The target is (4S)-4-hydroxy-5-phosphonooxypentane-2,3-dione isomerase from Propionibacteriales: MITTVCNVHVTDNGIEAFRAASLANAEASRNEPGVTRFDLLQQVDDPTRFILYEEYVDEAATQAHKTTPHYLTWREAVAELMATPRVTYSFGDKL

The starting design is an 82-residue minibinder: GEGAKLANMSSAERVRYLLEANKDVVKELGVPAMFVQLRILRKNPNMSAEEVAEKFLKKNPMYAEYKEKLKKSLEKTKKALQ

Predicted structure:
Amino acid sequence: MITTVCNVHVTDNGIEAFRAASLANAEASRNEPGVTRFDLLQQVDDPTRFILYEEYVDEAATQAHKTTPHYLTWREAVAELMATPRVTYSFGDKL
Amino acid sequence: GEGAKLANMSSAERVRYLLEANKDVVKELGVPAMFVQLRILRKNPNMSAEEVAEKFLKKNPMYAEYKEKLKKSLEKTKKALQ
């Protein structure tokens, strides 16, 4: 099992577009056979900050996700909304 | 005009307006595709709706069958933006 945590910081003007695009991407991603969880979290005290919390059955599933039309279109859509580059950390099995 | 209404909207109101105005594209291609098209239009304000749709499809060929739907939504959006 692979868990990824993607830390996102968007521009003030990008909050609503990022939320809408990322909710749609999360819904589509949950239909992928190798995706067991795909959540969008918004920070309580700073609405410009989000986390994409993702769980995959294996490494191959993480690569398959990056080939989907919904991921590719999402990545293009949100690129200009980033105040700083996204940072993703990958983790193995839950302890 | 509708362009003036958009200029006076909050960011949240503008996103809701655009989602409804582009609901056919959103339904078939998803919310991200709508935003990519709108970014192309914003960066190229003198392009026709057909030219914007073609530019989108060059980079996103998996949506080639939706050219007319993309064009129609862009025509509606361009008119709203003036």

The site spans two helical stretches of the target. Its middle is largely nonpolar, built from A17, A20, A21, A24, T73, W74 and A77, with the acidic E16, E76 and E80 around the rim. The binder lays helix 3 across it, putting V31, P32, F35 and V36 on the middle and R39, R42 and K43 by the target's E76 and E80. Binder helix 2 reaches target E16, while helix 4 and the following loop meet target E76 and P69. All structures and outcomes here are computed, and none comes from an assay.

The first mutant is P32Y, and its predicted interaction with the target suffers badly. The binder's proline nestles against target A21, T73 and W74, whereas the tyrosine version cannot be placed with confidence. A large aromatic ring probably has no room where the helices approach so closely.

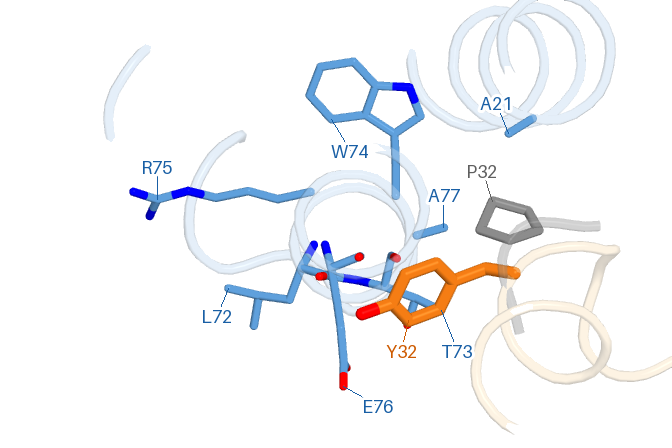
P32Y laid onto the earlier design's pose near target A21, T73 and W74, with the old side chain gray, the new one orange and target residues blue. Here and below, any dashes link polar atoms that lie close in one sampled model; the text follows the consensus of the predictions, so the two can differ.

Binding after D24E+V31I+P32L+K67R is predicted to be much weaker. Binder D24 and K67 make no lasting contact with the target, but V31 rests on target A20, A21 and A24, right beside the proline. The mutant has no reliable docking. Enlarging two central side chains could crowd the interface, though the blame cannot be assigned among four simultaneous mutations.

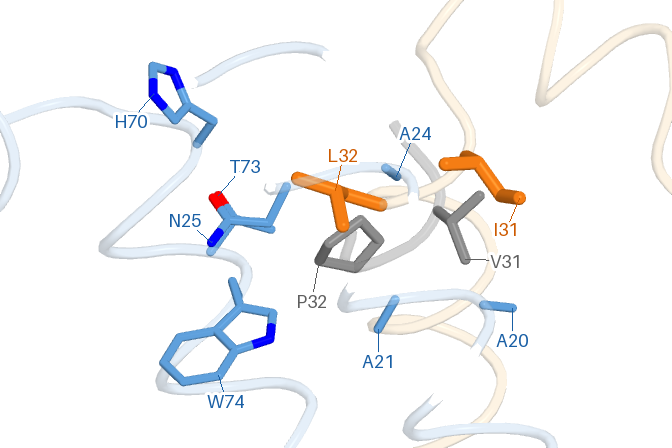
P32L and V31I with target A20, A21, A24, T73 and W74.

With K43R, the modelled association seems to deteriorate sharply. The binder's lysine forms a salt bridge with target E80, and with arginine the whole placement becomes uncertain. Since arginine keeps the positive charge, the contacts do not explain this result.

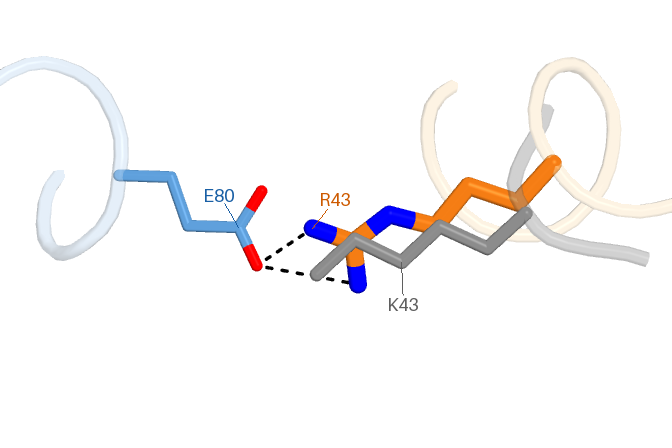
K43R beside target E80.

According to the prediction, A12T makes the binder far worse at holding the target. The alanine, on binder helix 2, lies against target E16, and no convincing complex emerges with threonine. Its branched side chain is bulkier and less comfortable in a helix, and either property could be responsible.

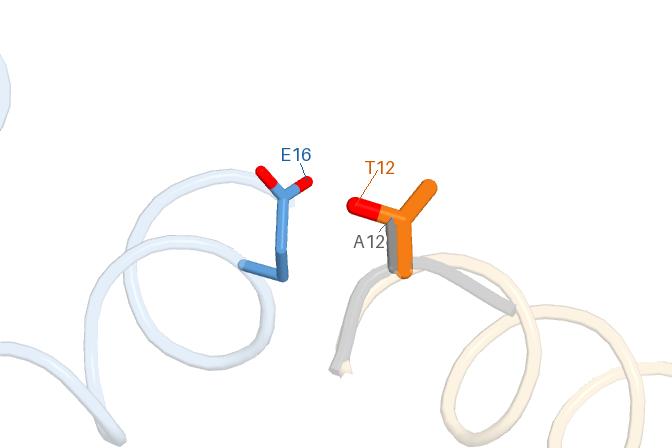
A12T laid onto the earlier design's pose beside target E16.

Taken alone, the R42M mutant may well bind much less tightly than the running best, going by the prediction. Binder R42 pairs with target E80. Methionine offers a long side chain without the charge, and the mutant finds no settled position, which suggests that the salt bridge matters to this design.

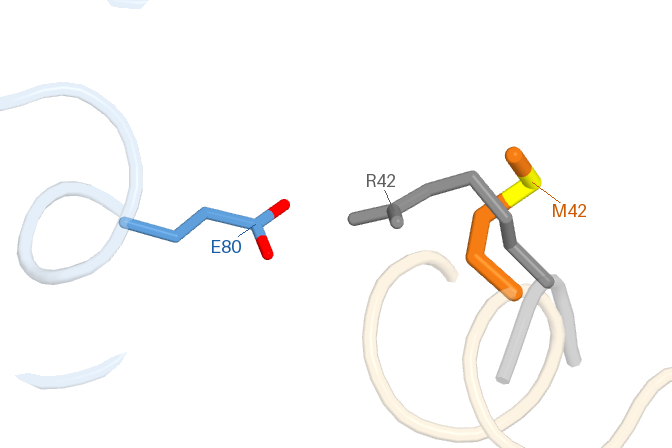
R42M overlaid on the earlier design's pose next to target E80.

With V31A+R39H+R42K+K43Q in place, the binder is predicted to underperform the running best by a wide margin. Binder R39 ordinarily lies along target E76 and E80, forming both a salt bridge and a backbone hydrogen bond with E76. These mutations replace it, alter both salt-bridge partners of target E80 and shrink the valine over the target's alanines. No dependable arrangement remains, and any of the four could contribute.

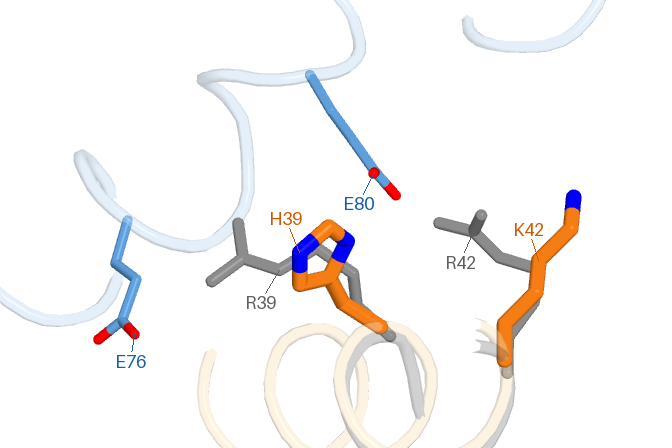
R39H and R42K on the earlier design's pose, with target E76 and E80.

The computed interaction between the target and the R39L mutant suffers heavily, leaving the binding mode undefined. Leucine could supply some nonpolar packing, but it can reproduce neither the arginine's salt bridge to target E76 nor its hydrogen bond to that residue's backbone. The polar tip is probably what is missed.

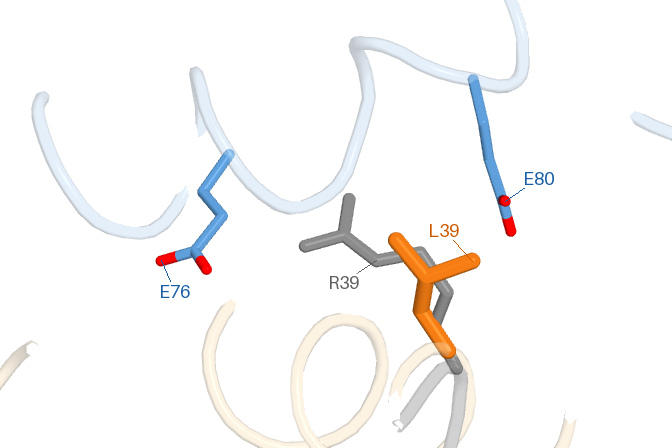
R39L laid onto the earlier design's pose near target E76 and E80.

Binding after V31A alone is expected to be far weaker. The binder's valine covers target A20, A21 and A24, and the alanine version does not dock convincingly. Those target residues offer only methyl groups, so the binder presumably has to provide the bulk that fills the space between the helices.

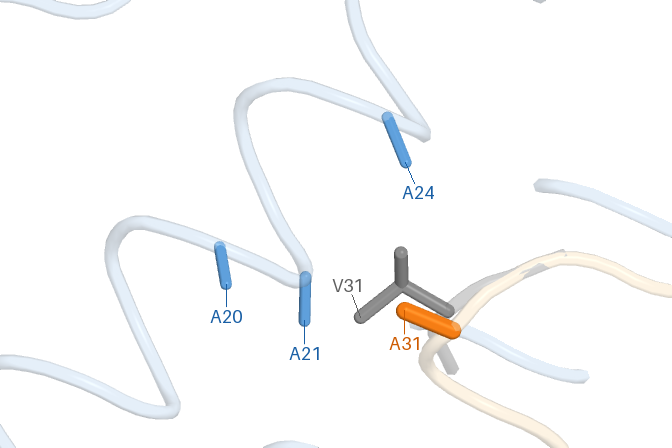
V31A overlaid on the earlier design's pose, facing target A20, A21 and A24.

With R39H alone, the predicted association seems to deteriorate severely, and the arginine's contacts with target E76 and E80 give way to an uncertain placement. Histidine can form hydrogen bonds, but it is shorter and mostly neutral. Together with the leucine result, this suggests that the position needs reach, positive charge or both.

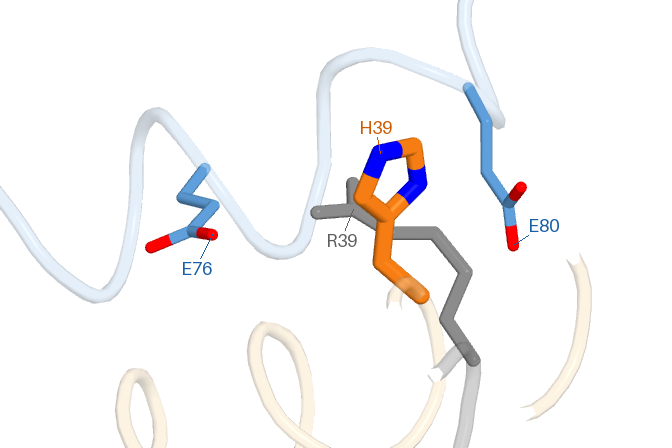
R39H on the earlier design's pose beside target E76 and E80.

According to the prediction, R42Y leaves the binder much worse at holding the target. Tyrosine cannot replace the salt bridge to target E80, and no trustworthy complex forms. As with methionine, lost charge is the simplest reading. The starting design is still the running best.

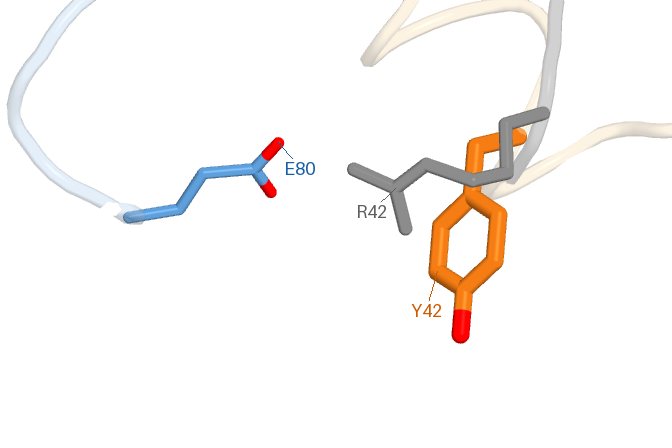
R42Y laid onto the earlier design's pose near target E80.

Taken alone, the S11E mutant may well bind far more tightly than the running best, as modelled. The serine on binder helix 2 only grazes target N13 and E16. Glutamate settles against target N13, G14 and E16 and hydrogen-bonds to the backbone of I15, E16 and A17. Backbone NH groups near the start of a helix often lack partners, so the carboxylate probably caps this target helix. That would explain why an acid suits a spot so close to the target's own E16. S11E is carried forward.

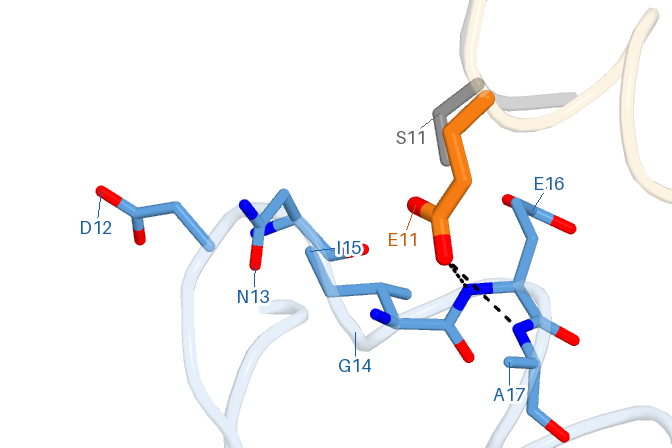
S11E with the target segment from D12 to A17.

With E11N in place, the binder underperforms the new running best in the prediction. Asparagine makes a hydrogen bond to target N13 but gives up the glutamate's packing and its bonds to the backbone of target I15, E16 and A17. Like serine, it is neutral and probably too short to make the same cap, so glutamate stays.

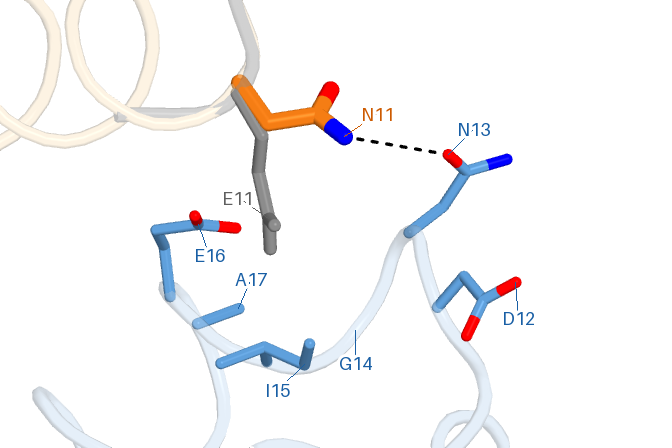
E11N with target N13, I15, E16 and A17.

The modelled interaction between the target and the E11A+R39M+R42E+K59N mutant suffers greatly, and no clear docking survives. The binder loses its capping carboxylate, the arginine bonded to target E76 and the lysine resting on that same residue. Position 42 also now presents an acid to target E80. Each is a plausible cost, but their shares cannot be separated.

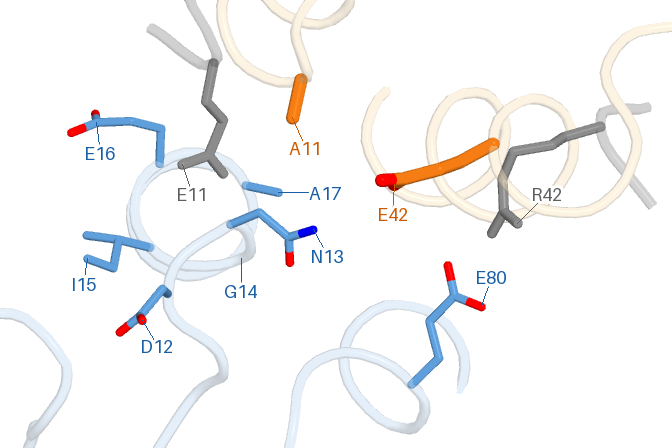
E11A and R42E on the earlier design's pose, with target D12 to A17 and E80.

Predicted binding after Y63L is much weaker. In the running best this tyrosine, in the loop after binder helix 4, leans on target T73, whereas leucine makes no persistent contact with the target. The ring probably spans a gap that the shorter side chain cannot, and it may also support the loop.

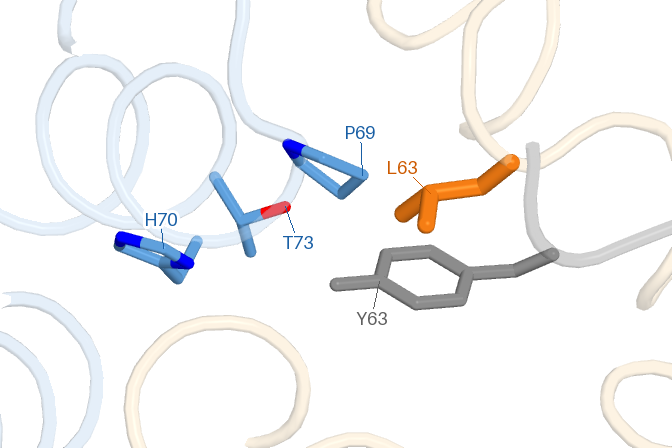
Y63L with target P69, H70 and T73.

With N60F, the computed association seems to improve. The asparagine, in the same binder loop, hydrogen-bonds to target E76. Phenylalanine trades that bond for packing against target L72, T73 and E76. An exposed hydrogen bond competes with water and is often worth little, so covering the nonpolar parts of these side chains is plausibly the better bargain. N60F joins S11E in the running best.

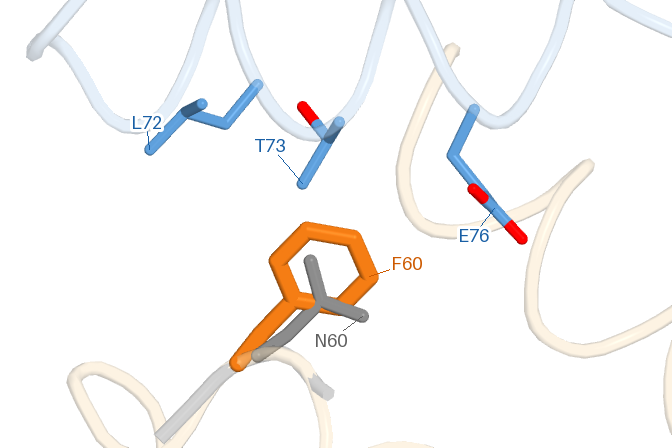
N60F with target L72, T73 and E76.

According to the prediction, K43R on this background makes the binder no better or worse at holding the target, or very nearly so. Lysine and arginine both form the salt bridge to target E80, and the running best keeps its lysine. The same mutation is very costly in the starting design, perhaps because an interface without binder E11 and F60 is more easily upset.

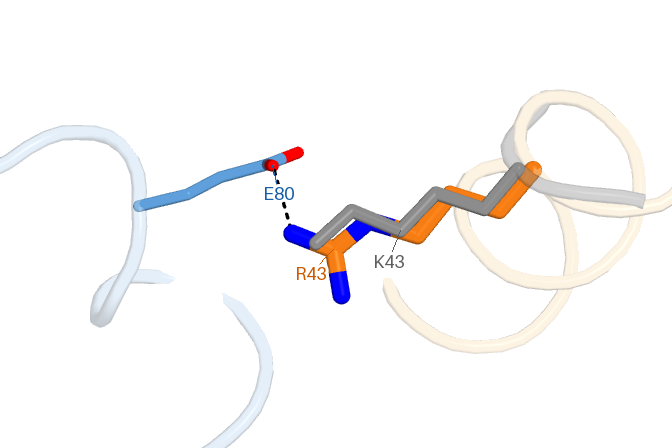
K43R with target E80.

Taken as a whole, the A21L+F35L+K43R+L70M mutant may well bind more tightly than the running best, on the computed evidence. Binder positions 21 and 70, in helices 2 and 5, have no stable target contact before or after. Binder F35 touches target A17 and A21, while leucine keeps only A17, and R43 preserves the bridge to target E80. Elsewhere, binder R16 gains packing and a salt bridge with target E16, and R39 now rests on target A77. Meanwhile binder E11 loses its contact with target G14 and its backbone bonds to I15 and E16. The binder may have resettled slightly, but no single mutation can take the credit, and K43R alone is about neutral. All four are carried forward.

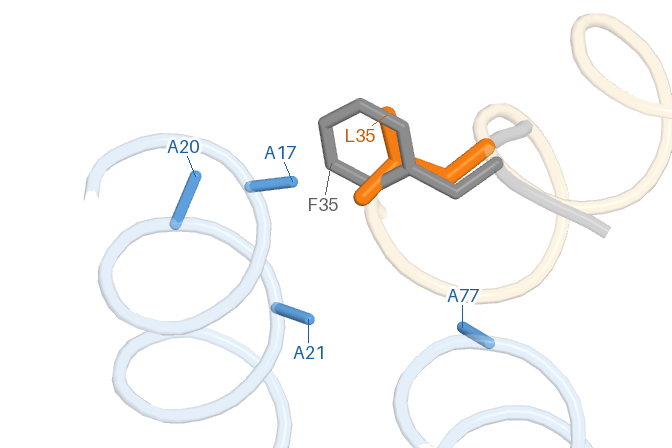
F35L with target A17, A20, A21 and A77.

The best design overall is S11E+A21L+F35L+K43R+N60F+L70M, confidently placed and predicted to bind far better than the start: GEGAKLANMSEAERVRYLLELNKDVVKELGVPAMLVQLRILRRNPNMSAEEVAEKFLKKFPMYAEYKEKMKKSLEKTKKALQ

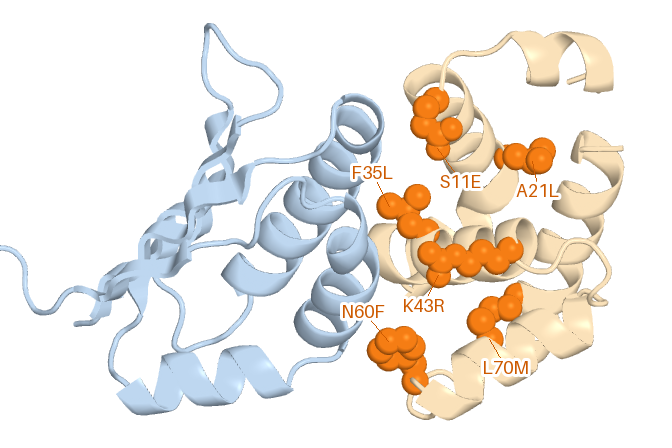
The whole final complex, with the target pale blue, the binder pale orange and the side chains that differ from the start as orange spheres.

For this target, the predictions favor a closely fitted nonpolar centre, with binder V31 over the target's alanines, P32 against target A21, T73 and W74, and L35 and V36 alongside. In the binder loop they favor aromatic rings, F60 on target L72, T73 and E76, and Y63 on target P69 and T73. At binder position 11 they prefer glutamate to serine or asparagine. Helix capping is the likely reason in the designs where these are compared, although in the final complex E11 retains only its packing on target N13.

Toward the acidic rim, the predictions favor long, basic side chains on the binder: arginine at 39, which ends up hydrogen-bonded to the backbone of target E76 and A77, and lysine or arginine at 43 for target E80, with arginine tolerated only in the improved designs. Binder R42 also looks worth keeping, since replacing it is costly in the starting design, even though it is not among the final contacts. The changes they disfavor on the binder are adding bulk at 32, putting threonine at 12, trimming the valine at 31, removing the ring at 63 and stripping the positive charge from 39 or 42.